# Substitutions in a nanobody against a Bacillaceae IDEAL domain-containing protein

The starting design is a 125-residue nanobody that lays its CDR3 loop along a strand and a helix of its target, an IDEAL domain-containing protein from Bacillaceae.

Target sequence: MDVNGKIIQGEFDRINDEFVLNQVKHFTTQSTLNKDQMDSIYDYLMNHKDEEDGQILTLNEQMLVRLSQEESSQFIEDLNQIRDLYE

Starting design: EVQLVESGGGLVQPGGSLRLSCAASGFTFGPMIDYWVRQAPGKGLEWVSEIKQDGSNPKYPQSVRGRFTISRDNAKNTLYLQMNSLRPEDTAVYYCAKNSILSVGSITIRSNKVRGQGTLVTVSS

Predicted starting complex, target first:
Amino acid sequence: MDVNGKIIQGEFDRINDEFVLNQVKHFTTQSTLNKDQMDSIYDYLMNHKDEEDGQILTLNEQMLVRLSQEESSQFIEDLNQIRDLYE
Amino acid sequence: EVQLVESGGGLVQPGGSLRLSCAASGFTFGPMIDYWVRQAPGKGLEWVSEIKQDGSNPKYPQSVRGRFTISRDNAKNTLYLQMNSLRPEDTAVYYCAKNSILSVGSITIRSNKVRGQGTLVTVSS
């Protein structure tokens, strides 16, 4: 099932109960996330949502993606929708 | 409550070396990572190196691997970046930082909670 959020895109695999993250902003990646991993990312971002300088992601070893505070909030919204897909 | 002061920048010829220092003072809570980022004129921030608080597991992107070495002196609460074989494309303002970090699979997230004012490195003939 294709998932197209404001900041991320990917596919939810209902057979394995996993989300395959394929894109963050304009950067292509491939990361498979189970429920515990998704919840960890969500909780981290929620605990840091008020940081004015935002966050820095490293994707697939060396790709850095800067998220502003607003972009981090959009990421949280996207993840919240995906979290509802897990069993 | 954490304060970071970078030093050691300057003008150097291509092929030269510099050692940057980052003196830290104040309190830190929870798991933290120490790292260097840089910003070239007109460019965004680029991650340059990171190291765990205990001095273990240094990491580098391909652009600096083999030329830059990150280290810590825990007795002095100071972070270092040894830069060798410098190139003109290394010209940037270099910042040290201490942030909370999460690693999940192939994704790492860090916050920029504390960062110094930076030190300018210019590599030019």
């Amino acid at each position: 099932m294709d998932v197209n959020g404001k900041i991320i895109q990917g596919e939810f695999d209902r057979i394995n109960d996993e989300f395959v993250l394929n894109q963050v902003k304009h950067f292509t990646t491939q990361s498979t996330l189970n429920k515990d991993q998704m919840d960890s990312i969500y909780d981290y971002l929620m605990n840091h949502k008020d940081e004015e300088d935002g966050q820095i992601l490293t994707l697939n070893e060396q790709m850095l993606v800067r998220l502003s505070q607003e972009e981090s909030s959009q990421f949280i919204e996207d993840l919240n929708q995906i979290r509802d897909l897990y069993e | 409550e954490v304060q970071l002061v970078e030093s050691g920048g300057g003008l150097v010829q291509p092929g030269g070396s510099l050692r940057l220092s980052c003196a830290a003072s104040g309190f830190t809570f929870g798991p933290m990572i120490d790292y260097w980022v840089r910003q070239a004129p007109g460019k965004g921030l680029e991650w340059v190196s990171e190291i765990k608080q205990d001095g273990s597991n240094p990491k580098y992107p391909q652009s600096v691997r083999g030329r830059f070495t990150i280290s810590r002196d825990n007795a002095k609460n100071t972070l270092y970046l040894q830069m060798n074989s410098l190139r003109p494309e290394d010209t940037a303002v270099y910042y040290c930082a201490k942030n909370s970090i999460l690693s999940v699979g192939s994704i790492t997230i860090r916050s920029n909670k504390v960062r110094g004012q930076g030190t300018l490195v210019t590599v030019s003939s």

Numbering is sequential along each chain rather than by an antibody scheme. Every structure and binding effect here is computed, and none is measured.

The backbones of binder S106, T108 and R110 hydrogen-bond with those of target N60, T58 and I56, like neighboring strands in a sheet. Between them, binder I107 rests against target S31, L33 and L59, and binder I109 against target Y44, Q55 and L57. Binder S100, L102 and V104 cover the target helix from Q37 to H48.

## R110T, S111R and N112Y

How does R110T/S111R/N112Y rate as a modification to binding? Harmful, by prediction. Binder R110 and N112 originally engage target I56, while S111 hydrogen-bonds to target Y44 and Q55. The mutant has no reliable placement to show which substitution matters.

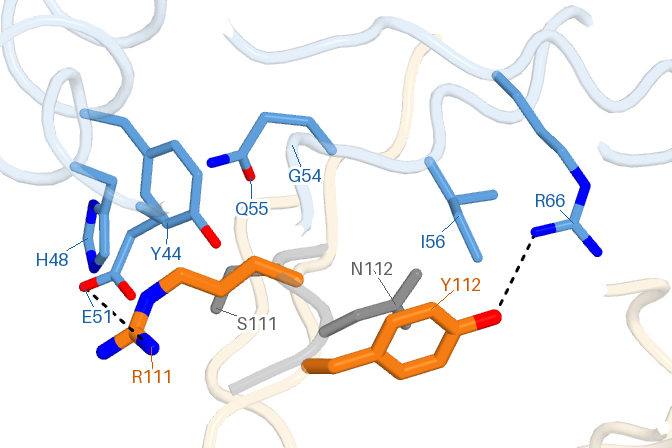
S111R and N112Y near target Y44, Q55 and I56, with old side chains gray, new ones orange and target residues blue. In every panel, a dashed line is a polar contact in that particular model; the text counts only contacts that most of the models share.

## S106R and I109S

Would S106R/I109S mature affinity? No, it erodes predicted affinity. The mutant's position is uncertain, but arginine may disrupt binder S106's hydrogen bonds to target S31 and N60, while serine lacks the hydrophobic bulk of binder I109.

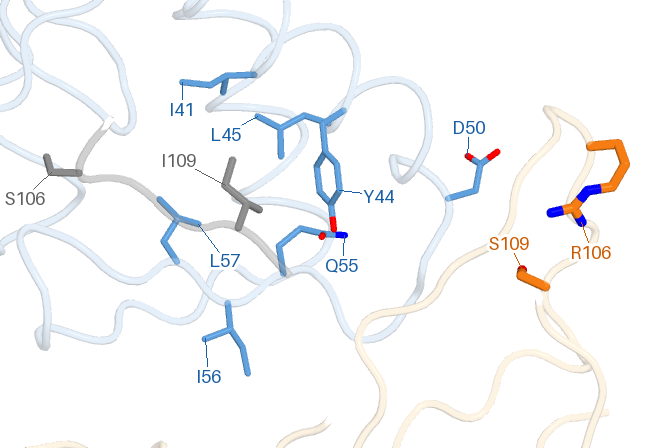
I109S and S106R overlaid on the earlier pose, with target Y44, Q55 and L57.

## L102K, I107V and S111L

Is L102K/I107V/S111L a stronger or weaker binder than the running best? Weaker, as modelled, with no dependable pose. Lysine brings charge where binder L102 meets target S40, I41 and Y44, and valine shortens the side chain facing target L33. Either could loosen the packing.

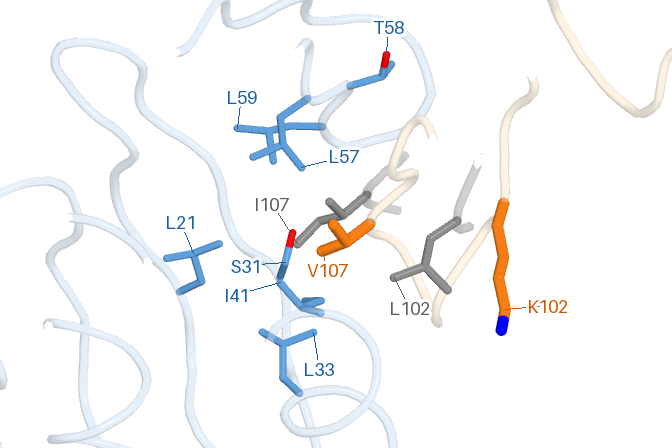
I107V and L102K with target L33, I41 and L59.

## T108Y and R110G

Suppose T108Y and R110G were present: would binding be poorer? Yes, it is predicted to be. Both original residues pair with the target strand through their backbones. Flexible glycine might destabilize that pairing, though the mutant cannot be placed with confidence.

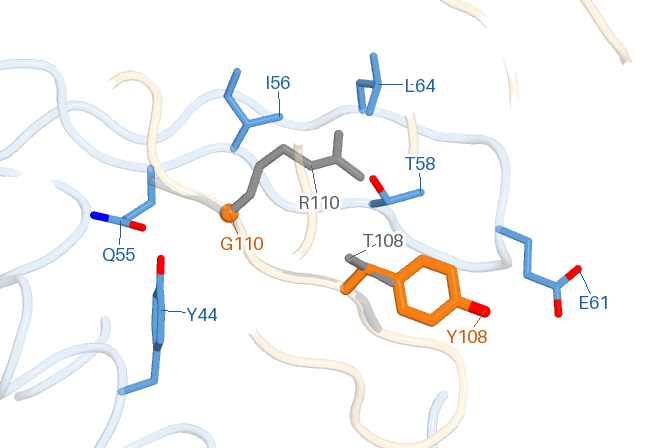
T108Y and R110G with target I56, T58 and E61.

## R110L and N112R

How does R110L/N112R rate for binding? Most likely harmful, the prediction says. Both replaced residues contact target I56, and no clear arrangement emerges afterward. Moving the arginine two places along apparently does not compensate.

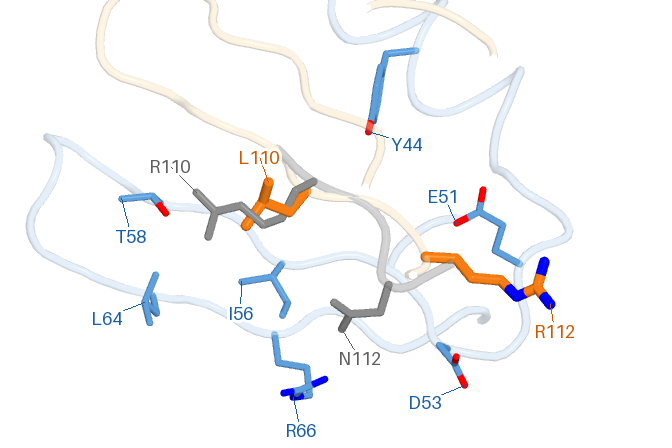
N112R and R110L with target D53, I56 and R66.

## I109L and N112I

Would I109L/N112I count as affinity-maturing? No, predicted affinity stays about flat. Binder L109 keeps target Y44 and L57 and trades Q55 for L45. Binder I112 reaches beyond target I56 to D53, G54, Q55 and R66.

Elsewhere, binder S106 gains packing against target N60, while binder I107 loses target L59. The gains and losses may cancel, and the starting design remains the running best.

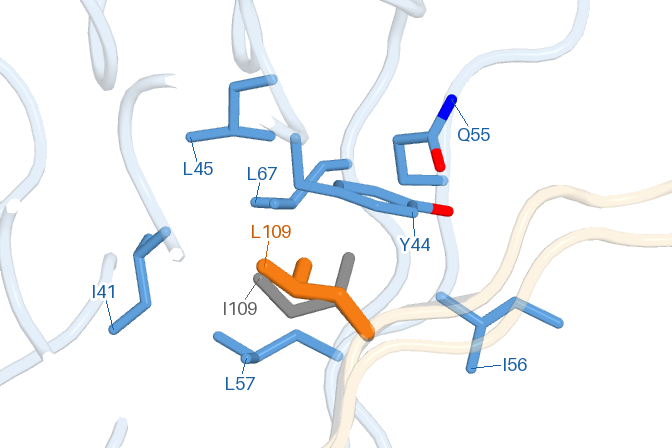
I109L among target Y44, L45 and L57.

## I101L, I109Y and S111F

Which better describes I101L/I109Y/S111F, stronger or weaker? Weaker, by prediction, and without a trustworthy pose. Binder I101 only grazes target Y44, whereas binder I109 and S111 both engage target Y44 and Q55. Two new aromatic rings may crowd that site.

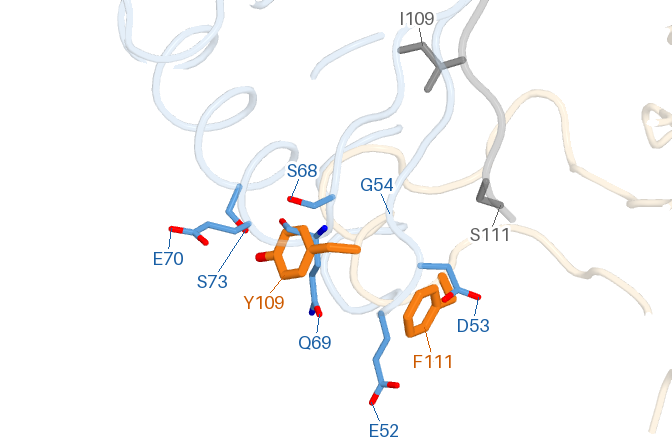
I109Y and S111F overlaid on the earlier pose, with target E52, D53 and G54.

## I107Y and S111Y

With I107Y and S111Y, would this become a poorer binder? Yes, a poorer one in the model. Tyrosine may be too large for binder I107's place beside target L33 and L59, or for binder S111's beside target Y44. The new contacts are unresolved.

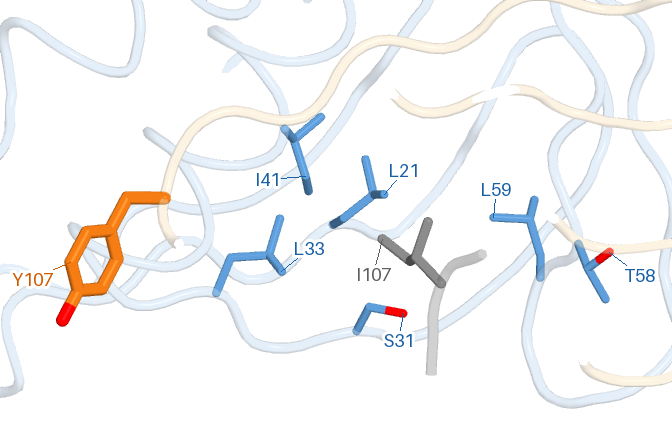
I107Y overlaid on the earlier pose, with target S31, L33 and L59.

## R110L and N112E

How does R110L/N112E rate as a change to binding? It is predicted to be harmful, and the original contacts with target I56 can no longer be traced. R110L now fares badly with either charge at binder position 112, which casts suspicion on the leucine without isolating it.

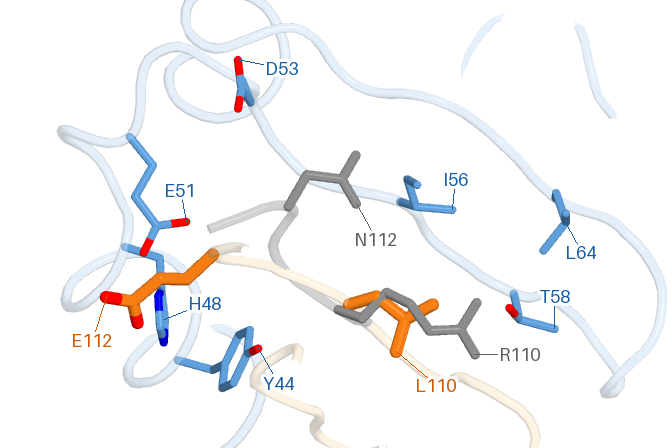
N112E and R110L with target E51, D53 and I56.

## Q53D and N112P

Would Q53D/N112P mature affinity? Yes, predicted affinity rises. Binder position 112 shifts its packing from target I56 to target D53, and proline may steady the loop. The binder's own residue 53, in CDR2, has no lasting contact before or after, and binder S100 loses target H48.

The contacts do not clearly explain the gain. Both substitutions carry forward into the new running best.

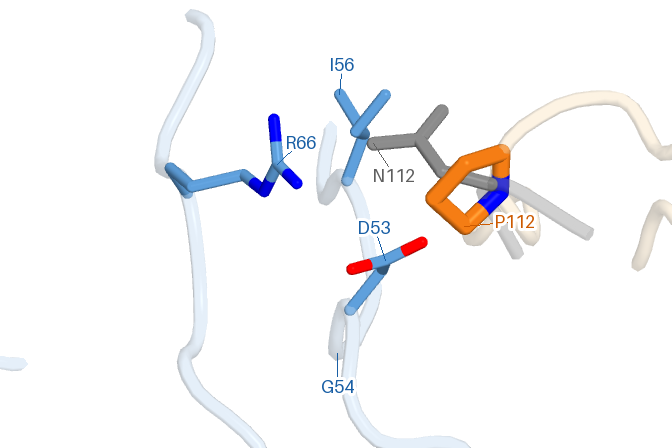
N112P beside target D53, G54 and I56.

## F29E and I109V

Is F29E/I109V stronger or weaker than the running best? Far weaker, as computed. In CDR1, glutamate gives up binder F29's contact with target N47. Binder I109 reaches target I41 and L45 in the running best, but the shorter valine keeps only Y44, Q55 and L57, perhaps underfilling the pocket.

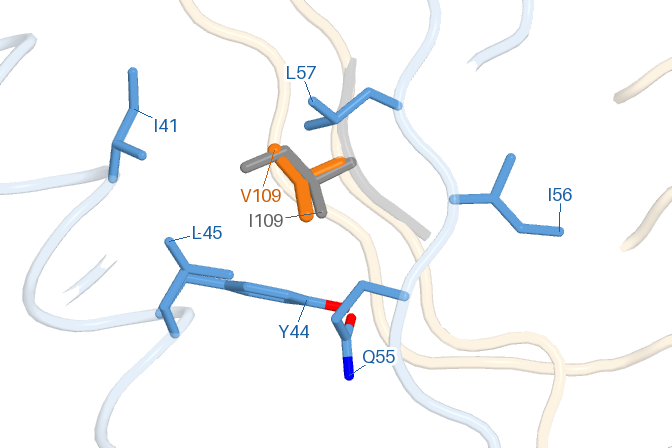
I109V among target I41, Y44, L45 and L57.

## S100M, T108K and I109Y

Suppose S100M, T108K and I109Y were present: would binding suffer? Yes, predicted binding is far poorer, with no credible pose. Methionine and tyrosine both enlarge side chains already against target Y44, and lysine replaces a strand-favoring threonine paired with target T58. Crowding is one plausible cause.

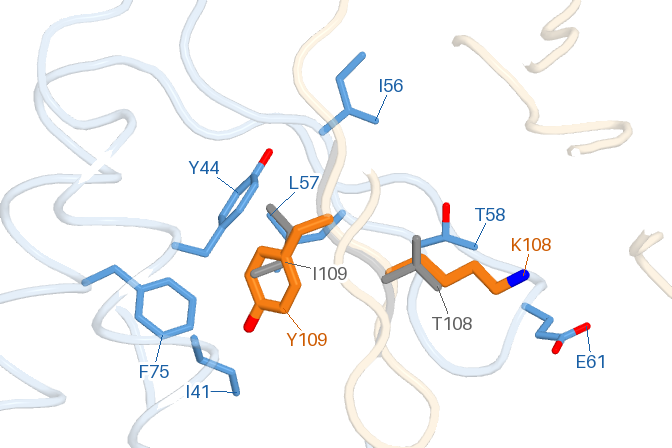
I109Y and T108K with target Y44, L57 and T58.

## F29S, G105S and K113A

How does F29S/G105S/K113A rate for binding? Harmful, in the model. Binder S105 gains a hydrogen bond to the backbone of target T32, where glycine only brushes target Q37. However, binder S29 barely reaches target N47, and binder position 113 remains without steady contact. Losing the phenylalanine or glycine's flexibility may outweigh the new bond.

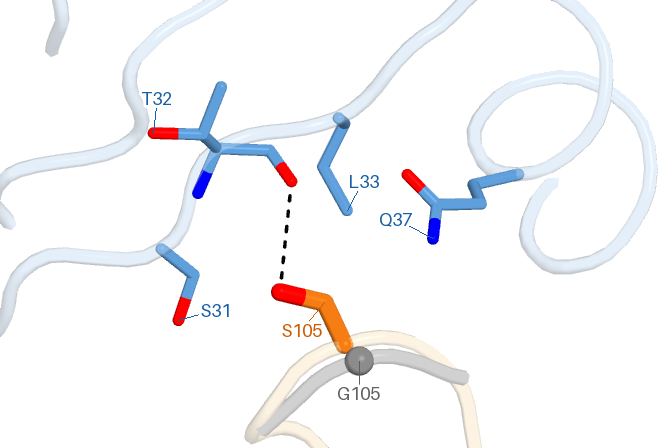
G105S near target T32, L33 and Q37.

## G30E, S100A and S111T

Would G30E/S100A/S111T be an affinity-maturing change? Yes, it improves predicted affinity. Binder E30 hydrogen-bonds to target H48, where glycine has no steady contact. Binder A100 adds packing against target H48 and a backbone hydrogen bond to target Y44. Binder T111 still bonds to target Y44 and Q55 and, with its extra methyl group, also nestles against H48, E51 and Q55.

Binder K113 gains a salt bridge to target E51, while binder F29 and L102 release target N47 and S40, respectively. Closer engagement around target H48 may explain the gain, and all three substitutions carry forward.

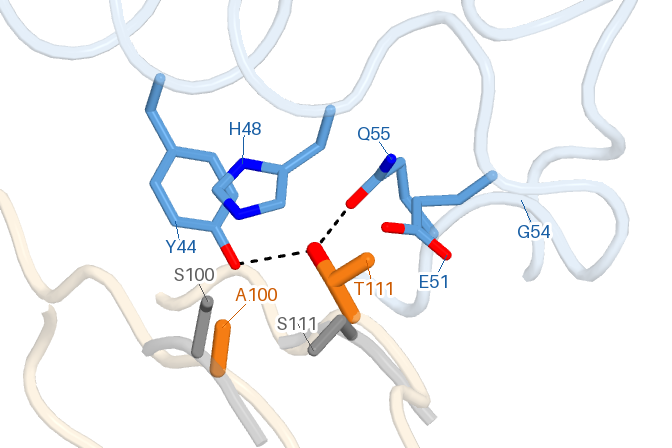
S111T and S100A with target Y44, H48, E51 and Q55.

## G105T and R110V

Which describes G105T/R110V, a stronger binder or a weaker one? A weaker one, by prediction. Binder V110 preserves the backbone bond to target I56, binder T105 only skims target T32, L33 and Q37, and binder S106 loses packing against target N60. Keeping that backbone bond seems insufficient, though either substitution could be responsible.

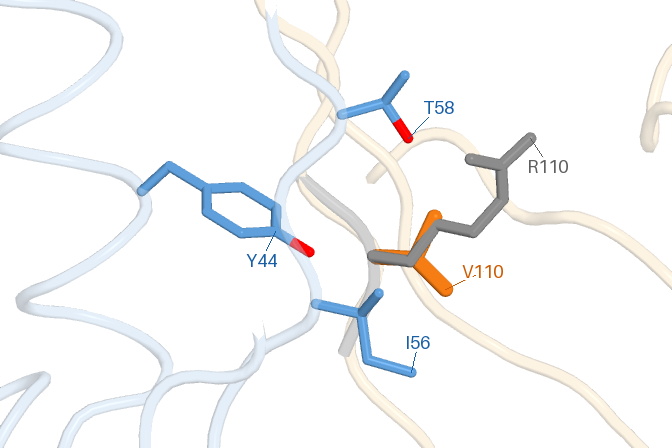
R110V with target Y44, I56 and T58.

## N99D and K113V

With N99D and K113V, would the binder become poorer? No, it is predicted to be better. Binder position 99 has no steady contact either way, and V113 exchanges the salt bridge to target E51 for glancing contact with target H48 and E51. These contacts do not explain the improvement. Both substitutions join the running best.

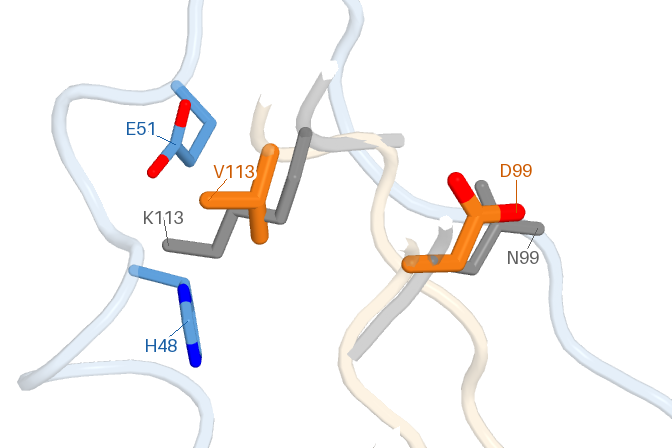
K113V and N99D with target H48 and E51.

## R110F and T111M

How does R110F/T111M rate for binding? Very harmful, as computed, and no convincing pose remains. Methionine lacks the hydroxyl that binder T111 offers target Y44 and Q55, and phenylalanine may disturb the adjacent pairing with target I56.

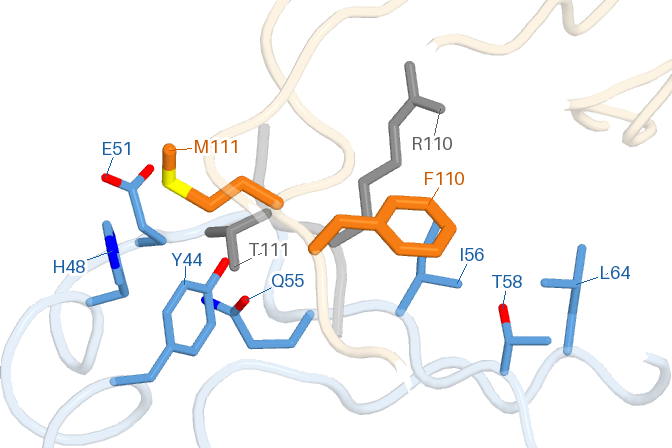
T111M and R110F with target Y44, Q55 and I56.

## A100S, P112S and V113P

Would A100S/P112S/V113P mature affinity? No, predicted affinity falls sharply. Binder S100 keeps its backbone bond but loses alanine's packing against target Y44 and H48. Binder position 112 stays peripheral, P113 makes no steady contact, and T111 loses packing against target Q55.

Gains elsewhere, including binder I109 against target I41, do not compensate. Moving the proline may also strain the loop.

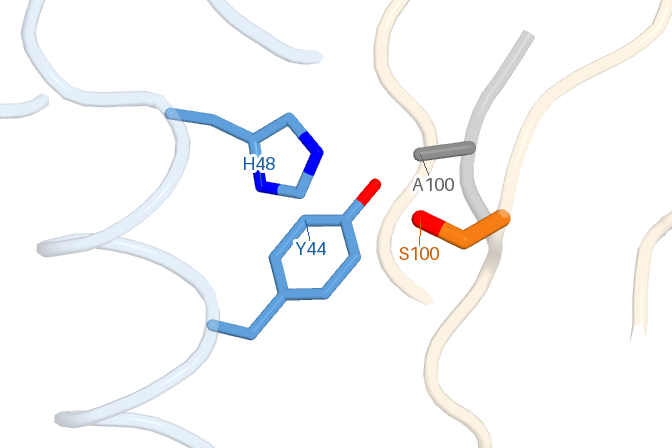
A100S beside target Y44 and H48.

## L102A, T111N and P112Y

Is L102A/T111N/P112Y stronger or weaker than the running best? Far weaker, by prediction, with its placement uncertain. Alanine removes most of the leucine covering target I41 and Y44, asparagine changes the hydrogen-bonding geometry near target Q55, and tyrosine removes proline's constraint. Any of these could contribute.

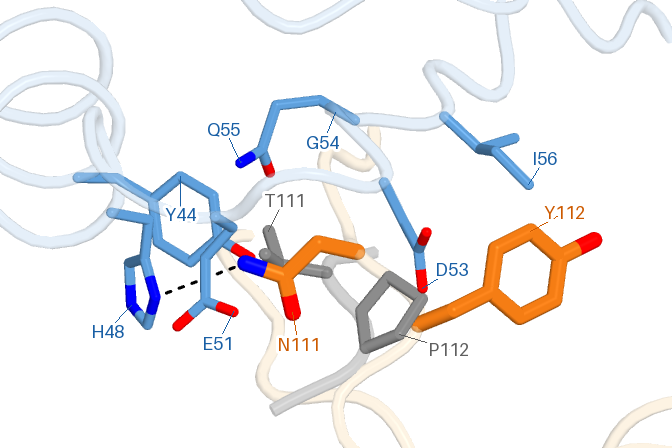
T111N and P112Y with target Y44, D53 and Q55.

## The overall best design

The overall best is the N99D/K113V mutant, which also inherits G30E, Q53D, S100A, S111T and N112P. Its predicted binding is far better than the starting design's, and its interface is modelled with moderate confidence.

Final design: EVQLVESGGGLVQPGGSLRLSCAASGFTFEPMIDYWVRQAPGKGLEWVSEIKDDGSNPKYPQSVRGRFTISRDNAKNTLYLQMNSLRPEDTAVYYCAKDAILSVGSITIRTPVVRGQGTLVTVSS

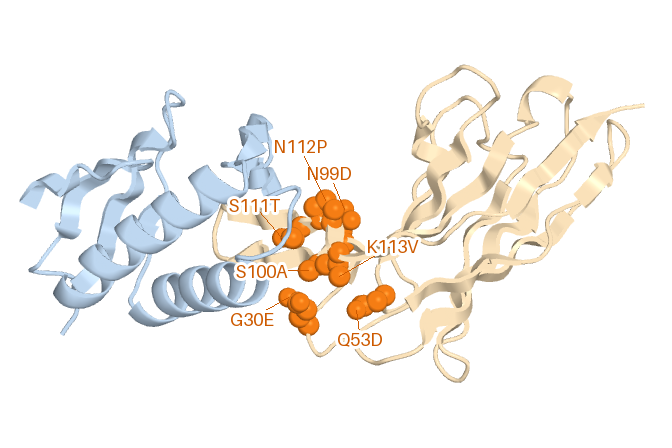
The final complex, with the target pale blue, the binder pale orange and side chains that differ from the start as orange spheres.

## What this target wants from a binder

The predictions favor a CDR3 whose backbone at 106, 108 and 110 pairs with target N60, T58 and I56. Aliphatic side chains at binder 102, 104, 107 and 109 cover the adjoining hydrophobic surface, with isoleucine, or possibly leucine, at 109. Around target Y44 and H48, they favor a combination of glutamate at binder 30, a small nonpolar alanine at 100 and a compact, hydrogen-bonding threonine at 111. Binder D53, D99, P112 and V113 accompany gains for less evident reasons.

The predictions disfavor mutants that put aromatics at binder 107, 109 or 111, shrink I109, or replace F29, L102, G105 or R110. Because every mutant combines substitutions, each preference at a single position remains an inference.